Nanobody variants against a Haliotis perlucin-like protein

Target, the perlucin-like protein from Haliotis: MFSLKVLVIMCSMFGTAVGECPSGYLRHEESCYALIYIKASWAEAAVYCQAVGAHLAYVETASEQNFLEGLLGRSSSSLSTGYVWLGAIEYLVRGEWQWGFKGGKVVQTWWNPGSPEYISKNGERQACLTLTRSLGFKWNDEFCDVRHNFICETDAAEPGSLVG

Starting nanobody, numbered sequentially along the chain: EVQLVESGGGLVQAGGSLRLSCAASGFTFEYTYVGWYRQAPGKQRVVVASILSEFITDYPDSVKGRFTISRDNAKNTVYLQMNSLKPEDTAVYYCAKFDVGSIDPKHWGQGTQVTVSS

Backbone model:
């Protein structure tokens, strides 16, 4: 059994190892998320998130999906529309969704029943990913030029980097 | 220290124009979510324009097409161009800054009076 002095030292060092998020971002696991309450097209939102050191949010696990459903549920009355942008697009192969340019292929999904619809209108098709309020913030495909609120995601700070 | 200083208010006849300025300091200005709000006597403060970037702006229907928000990042300044002014536009106009992830502004200027006479 460690002495009381040793336990205090180890607890202090261990207690500072928790990763941190930039101001205004909410932590979930190793990622940080911020809901942006102004409407933008998918491309405008993607450019904005990148310019501030983030990207449009990726959802790769059930834990992430559940976290975002909770976040958006609590913020639901403040959303400008019934949809929120995520970082996936479909542009190279029909039916194949990708997380931005760097995030890789979308594998696990949480589509609303009947989605993706792949509706085409005026030479444009639904090729960008949203979370849909009316069905508990499950996935929907949407025309990329429509304007919605969006979520930026970035990595949480490395725990060991907090030692000054 | 975050500081927001409004200017450009005054008395104008209905149908006229004014340009408000909001000089910002104490934070990294680029890509900062900024809005113009107004408060008429005895009324709540309400948003009249919002800007996140040169390409991301928003307006309520009551001023859409008449008001234009813009920014000059080199001067750390946000502008509100107000055209076709009506007596109901009479209010104190405030510049405000949002923190990331907030629905409501966290920092406010002192305000500038706009009076539109008939």
């Amino acid at each position: 059994m460690f002495s009381l002095k040793v336990l205090v030292i180890m607890c202090s060092m261990f207690g500072t190892a928790v990763g941190e998020c930039p101001s205004g971002y909410l932590r979930h696991e190793e990622s940080c998320y911020a809901l942006i309450y102004i409407k933008a097209s998918w491309a405008e939102a993607a450019v904005y998130c990148q310019a501030v050191g983030a990207h449009l949010a990726y959802v790769e696990t059930a834990s992430e999906q559940n976290f975002l459903e909770g976040l958006l549920g609590r913020s639901s009355s403040s959303l400008s529309t019934g949809y929120v942008w995520l970082g996936a697009i479909e542009y190279l192969v029909r039916g194949e969704w990708q997380w931005g340019f760097k995030g890789g292929k979308v594998v696990q999904t949480w589509w609303n029943p009947g989605s993706p619809e792949y509706i085409s209108k005026n030479g444009e098709r639904q090729a960008c990913l949203t979370l849909t309020r009316s069905l508990g913030f499950k996935w929907n495909d949407e025309f990329c030029d429509v304007r919605h609120n969006f979520i930026c995601e970035t990595d949480a700070a490395e725990p060991g980097s907090l030692v000054g | 220290e975050v500081q927001l200083v409004e200017s450009g208010g005054g008395l104008v006849q209905a149908g006229g124009s004014l340009r408000l300025s909001c000089a910002a300091s104490g934070f990294t200005f680029e890509y900062t979510y900024v809005g113009w709000y107004r408060q008429a006597p005895g009324k709540q403060r309400v948003v009249v324009a919002s800007i996140l970037s040169e390409f991301i702006t928003d307006y309520p229907d009551s001023v859409k097409g008449r008001f234009t928000i813009s920014r000059d990042n080199a001067k750390n300044t946000v502008y509100l161009q107000m055209n076709s002014l009506k007596p109901e536009d009479t209010a104190v106009y405030y510049c405000a800054k949002f923190d990331v992830g907030s629905i409501d502004p966290k920092h406010w200027g002192q305000g500038t009076q706009v009076t539109v006479s008939s």

All structures and changes in binding came from computation, not from measurement.

The first design combined Tyr33Ile in CDR1 with Asp58Arg in CDR2. Both original residues lay against target Ile38, and Tyr33 also hydrogen-bonded to the backbone of target Tyr37. The variant greatly underperformed the starting nanobody in silico, with no reliable pose. Arginine may have been repelled by target Lys39 and Arg147, though either replacement could have been responsible.

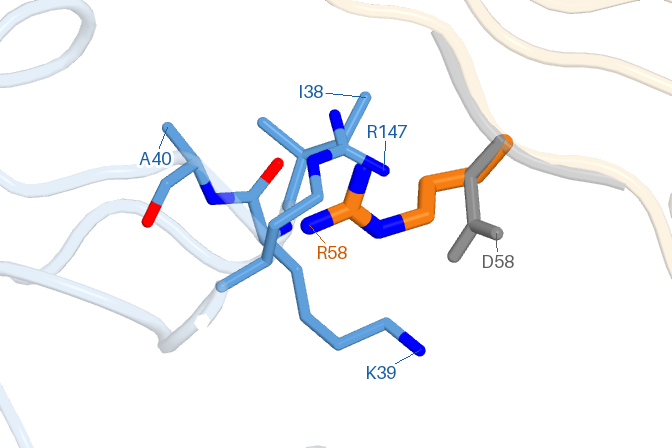
Asp58Arg overlaid on the earlier pose, with the old side chain gray, the new one orange, and target Ile38, Lys39, Ala40 and Arg147 blue. Each close-up shows one of several predicted models, with close polar atoms joined by dashes; the text counts only contacts that most of the models share.

Leu52His and Asp58Asn changed two CDR2 residues touching target Ile38, with Leu52 also reaching target Tyr48 and Phe150. By the model, this design was far less likely to bind than the start. It could not be placed confidently, perhaps because polar histidine suited that hydrophobic patch poorly.

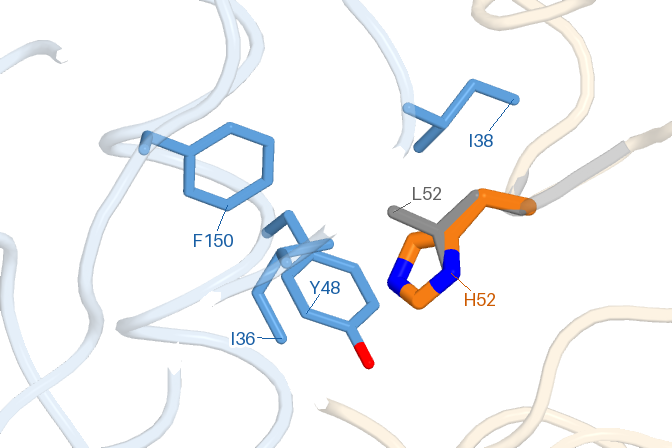
Leu52His overlaid on the earlier pose, with target Ile36, Ile38, Tyr48 and Phe150.

Tyr31Leu in CDR1 came with Gly101Val in CDR3. Tyr31 rested on target helix residues Tyr48, Ala51 and Val52, making a backbone hydrogen bond to Tyr48, while Gly101 grazed target Gly24, Leu35 and Tyr37. In silico, the pair fell far below the start and gave no dependable pose. Losing the aromatic ring or crowding the glycine site might explain this.

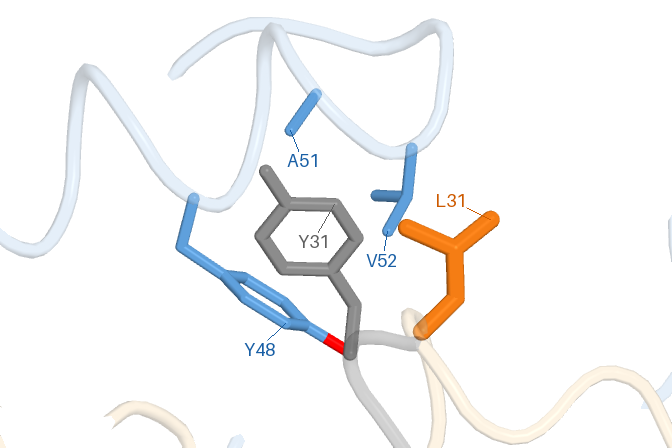
Tyr31Leu overlaid on the earlier pose, with target Tyr48, Ala51 and Val52.

Glu30Lys and Tyr33Leu both altered CDR1, where Glu30 had no lasting target contact and Tyr33 met target Tyr37 and Ile38. This design outperformed the start in silico and became the current lead. Leu33 kept the Ile38 contact without the hydrogen bond to Tyr37, suggesting that hydrophobic packing sufficed there. Lys30 made no steady contact, and the source of the gain remained unclear.

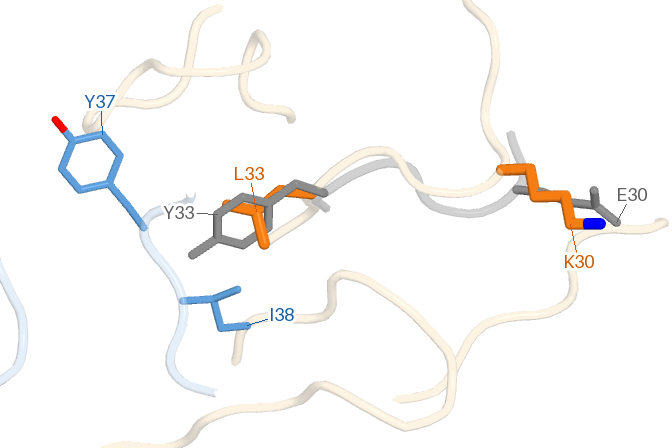
Tyr33Leu and Glu30Lys, with target Tyr37 and Ile38.

Tyr31Leu was then paired with Ile56Trp in CDR2. Tyr31 lay along the target helix, and Ile56 against target Ile38, Ala40 and Glu44. The model rated the design much less likely to bind than the current lead and found no convincing pose. Tryptophan may have been too bulky, although Tyr31Leu was also suspect.

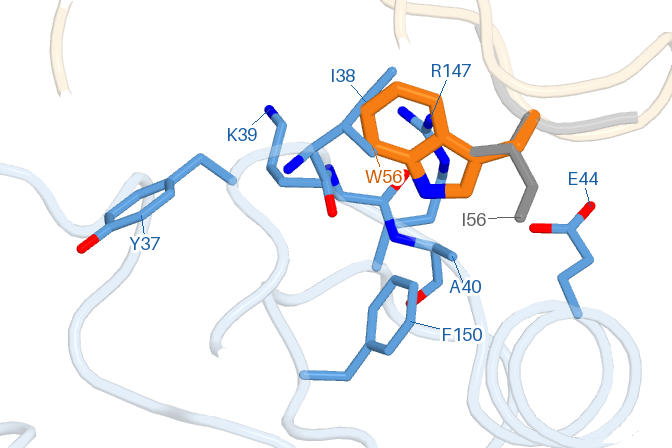
Ile56Trp overlaid on the earlier pose, among target residues including Ile38, Ala40 and Glu44.

Thr57Asp changed a CDR2 residue with a backbone hydrogen bond to target Arg147, and Ile103Thr a CDR3 residue touching target Tyr37 and Ser78. Together they underperformed the current lead badly in silico. Asp57 traded the hydrogen bond for contact with target Ile38, and Thr103 kept only Tyr37. Binder Ile56 lost target Ile38 and Ala40, binder Tyr31 stopped packing against target Tyr48, and binder Phe55 gained target Glu44 and Tyr48, suggesting a wider shift of the interface.

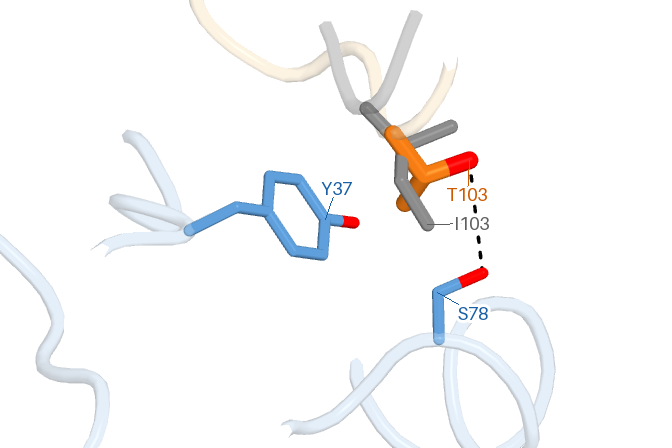
Ile103Thr beside target Tyr37 and Ser78.

Another design joined Leu33Ile to Ser102Thr in CDR3. Leu33 sat on target Ile38, while Ser102 only brushed target Tyr37. Binding became far less likely by the model, and no reliable pose emerged. Both designs containing Ile33 had fared poorly, hinting that branching close to the backbone fitted badly there, though neither isolated it.

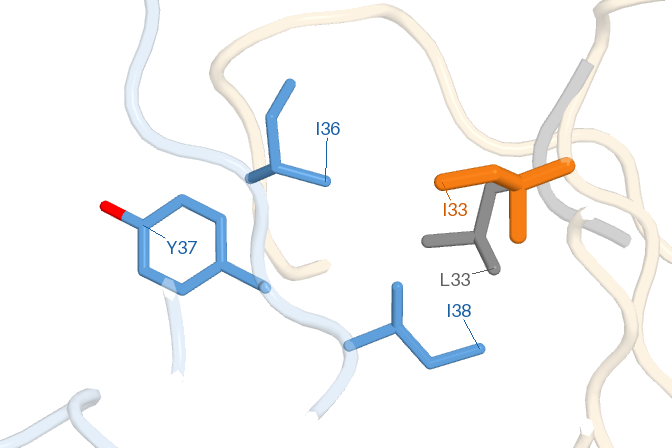
Leu33Ile near target Ile36, Tyr37 and Ile38.

Ile56Arg and Ser102Ile replaced the isoleucine against target Ile38, Ala40 and Glu44 and the serine near target Tyr37. The design underperformed the current lead by a wide margin in silico and lacked a trustworthy pose. Any attraction between arginine and Glu44 may have been outweighed by the loss of compact hydrophobic packing.

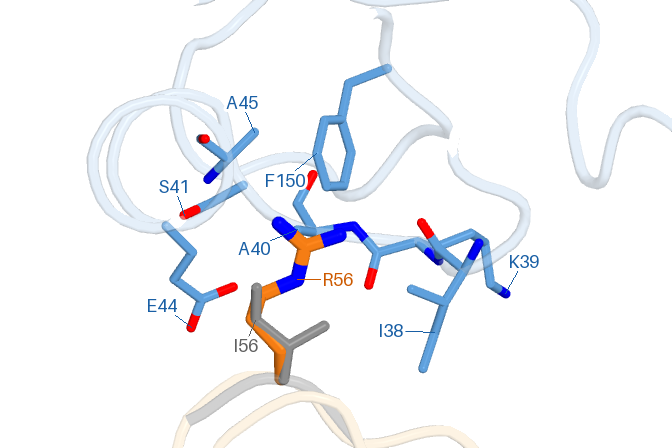
Ile56Arg overlaid on the earlier pose, among target residues including Ile38, Lys39, Ala40 and Glu44.

Tyr31Leu was also combined with Ser102Val, changing the residues facing the target helix and target Tyr37, respectively. By the model, this design was less likely to bind than the current lead. Leu31 retained the tyrosine's partners and backbone hydrogen bond, and Val102 still skimmed Tyr37, so the contacts did not explain the decline.

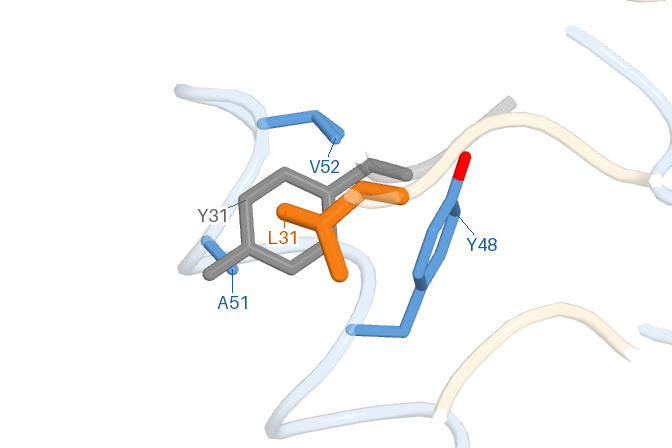
Tyr31Leu beside target Tyr48, Ala51 and Val52.

Asp58Thr came with Ile103Ala. In the current lead, Asp58 touched target Ile38 and formed salt bridges with target Lys39 and Arg147, while Ile103 met target Tyr37 and Ser78. Performance in silico was about the same, and neither replacement was kept. Thr58 retained only Ile38 and Ala103 only Tyr37, suggesting that the salt bridges and the Ser78 contact were dispensable.

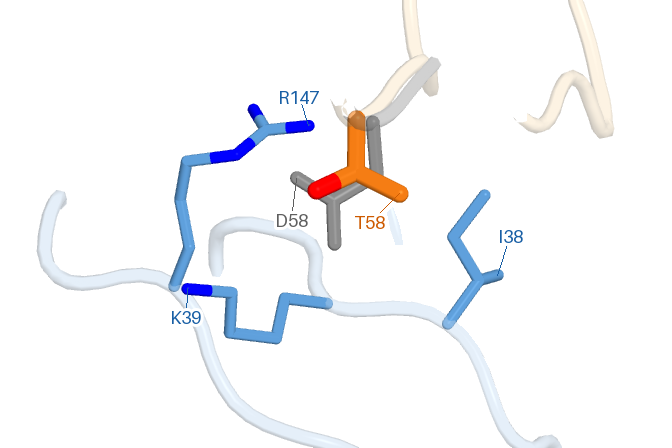
Asp58Thr with target Ile38, Lys39 and Arg147.

Tyr31Met and Ile103Trp altered the residue on target Tyr48, Ala51 and Val52 and the one on target Tyr37 and Ser78. This design greatly underperformed the current lead in silico, and its placement was uncertain. The loss of the tyrosine ring, the bulk of tryptophan or both could have contributed.

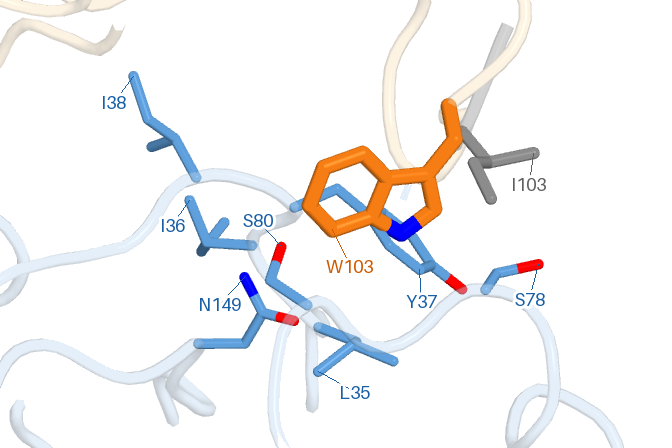
Ile103Trp overlaid on the earlier pose, among target residues including Tyr37 and Ser78.

Val34Met in CDR1 and Ser53Leu in CDR2 replaced residues without persistent target contacts. The model judged this design more likely to bind, and it became the current lead. Leu53 now lay against target Tyr48 and binder Phe55 gained target Glu44, while Met34 made no steady contact. Binder Tyr31 lost its packing and hydrogen bond with Tyr48, and binder Asp58 left target Ile38. Leucine covering the aromatic ring plausibly helped, though an indirect effect of Met34 remained possible.

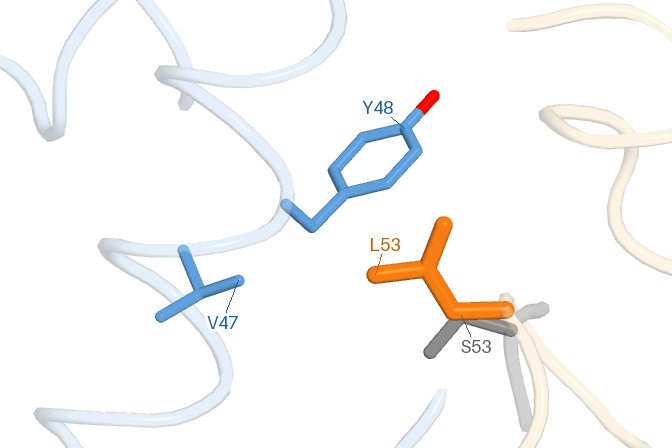
Ser53Leu beside target Val47 and Tyr48.

Phe55Tyr and Asp58Ile followed in CDR2, where Phe55 rested on target Glu44 and Val47 and Asp58 paired with target Lys39 and Arg147. The design was far less likely to bind by the model, with no dependable pose. Since the Thr58 design had tolerated losing the salt bridges, the added hydroxyl or a wholly nonpolar residue beside the target's charges seemed likelier causes.

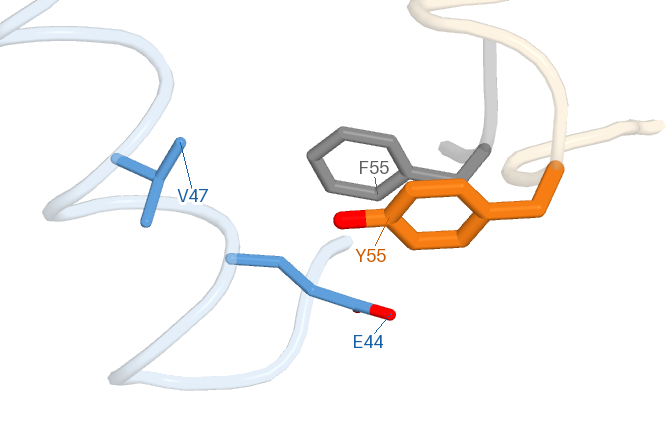
Phe55Tyr beside target Glu44 and Val47.

Glu54Asp changed a CDR2 residue with no regular target partner, and Thr57Lys the one hydrogen-bonded to target Arg147. In silico, the design roughly matched the current lead, which stayed in place. Lys57 preserved the bond, presumably because it depended on the backbone.

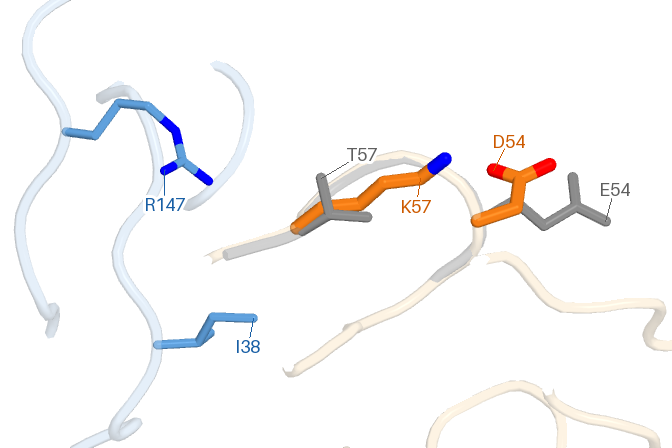
Thr57Lys and Glu54Asp, with target Ile38 and Arg147.

In CDR3, Ile103Pro was combined with Lys106Ser. Ile103 touched target Tyr37 and Ser78, whereas Lys106 had no stable contact. This design outperformed the current lead in silico and took its place. Pro103 kept both partners and Ser106 gained none, leaving the improvement unexplained by contacts. Proline may have stiffened the loop, or removing a positive charge may have helped.

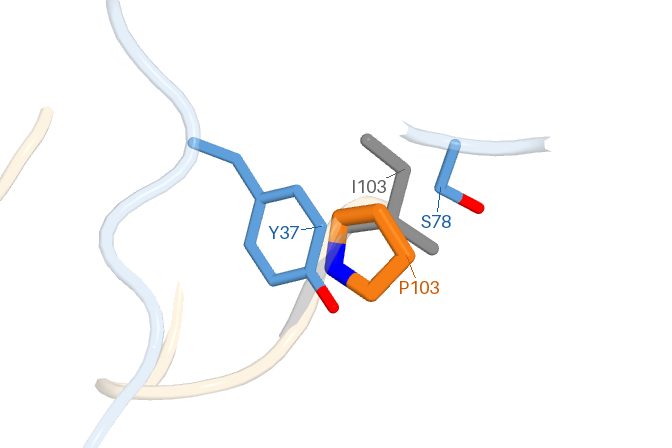
Ile103Pro beside target Tyr37 and Ser78.

Val100Ile and Gly101Phe changed neighboring CDR3 residues. Val100 lay on target Gly24 and Tyr25, and Gly101 lightly touched target Gly24, Leu35 and Tyr37. The model rated binding far less likely than for the current lead. Ile100 kept only Gly24, although Phe101 reached target Tyr25, Leu26, Tyr33, Ala34, Leu35 and Leu71, and binder Tyr31 regained its backbone hydrogen bond to target Tyr48. The loop may have needed glycine's small size or flexibility more than added contacts.

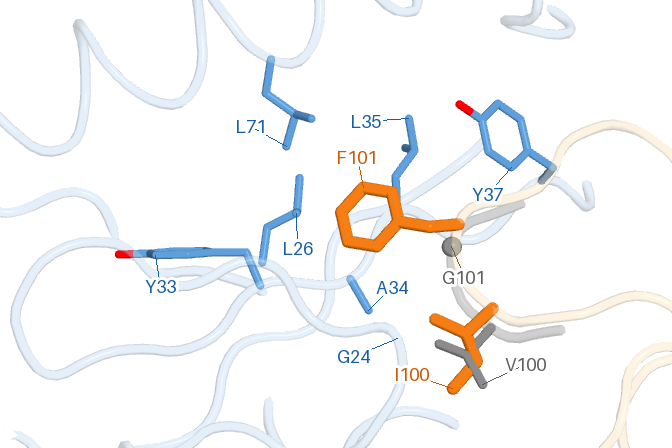
Gly101Phe and Val100Ile, with target Gly24, Leu26, Tyr33, Ala34, Leu35, Tyr37 and Leu71.

Ser50Tyr and Thr57Glu replaced a CDR2 serine that grazed target Ile38 and the threonine bonded to target Arg147. By the model, the design was about as likely to bind as the current lead, and it was not carried forward. Tyr50 packed against Ile38 without evident benefit. Glu57 kept the backbone bond, suggesting that negative charge alone had not caused the Asp57 design's decline.

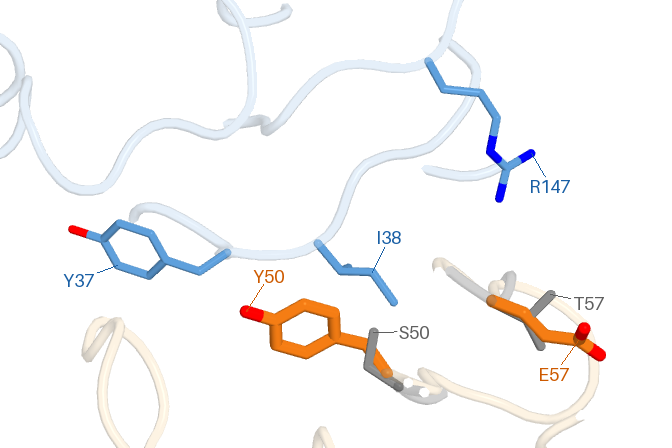
Thr57Glu and Ser50Tyr, with target Tyr37, Ile38 and Arg147.

Ile51Val accompanied Thr57Lys in CDR2, where Ile51 made marginal contact with target Ile38 and Thr57 bonded to target Arg147. The result was essentially level in silico, so the current lead stood. Both contacts persisted, consistent with neither original side chain contributing much to the interface.

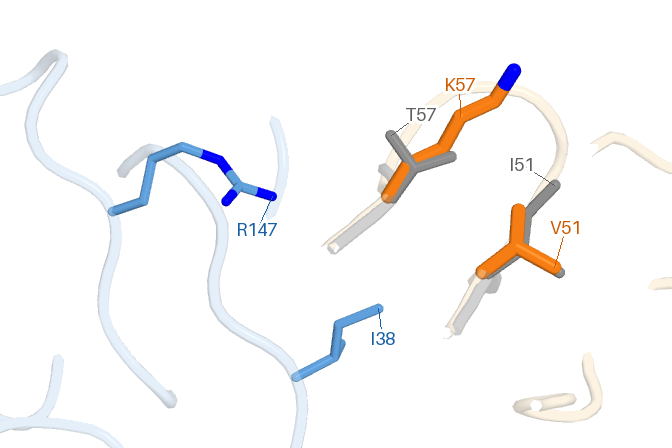
Thr57Lys and Ile51Val, with target Ile38 and Arg147.

The best design overall carried Glu30Lys, Tyr33Leu, Val34Met, Ser53Leu, Ile103Pro and Lys106Ser. It far outperformed the start in silico and had a confidently predicted interface.

Its sequence was: EVQLVESGGGLVQAGGSLRLSCAASGFTFKYTLMGWYRQAPGKQRVVVASILLEFITDYPDSVKGRFTISRDNAKNTVYLQMNSLKPEDTAVYYCAKFDVGSPDPSHWGQGTQVTVSS

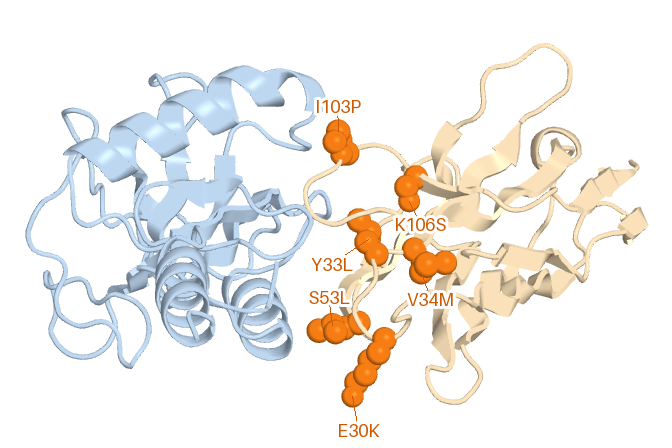
The whole final complex, with the target pale blue, the binder pale orange and side chains differing from the start as orange spheres.

Overall, the predictions favored hydrophobic packing around target Ile38 and the helix bearing Tyr48. Medium-sized aliphatic side chains at binder Leu33, Leu52 and Ile56 surrounded Ile38, while binder Leu52 and Leu53 covered Tyr48. Aromatic binder residues lay along the same helix, Tyr31 on target Ala51 and Val52 and Phe55 on target Glu44 and Val47. In CDR3, the favored arrangement was Val100 on target Gly24 and Tyr25, small residues at 101 and 102, and proline at 103 against target Tyr37 and Ser78. Binder position 57 kept its backbone bond to target Arg147 as threonine, lysine or glutamate, and position 58 accepted aspartate or threonine.

The predictions disfavored designs that replaced binder Tyr31, enlarged Gly101 or Ser102, or introduced isoleucine at 33, histidine at 52, tyrosine at 55, tryptophan or arginine at 56, aspartate at 57, arginine, asparagine or isoleucine at 58, or threonine or tryptophan at 103. Because replacements always came in pairs, each preference at a single position remained an inference.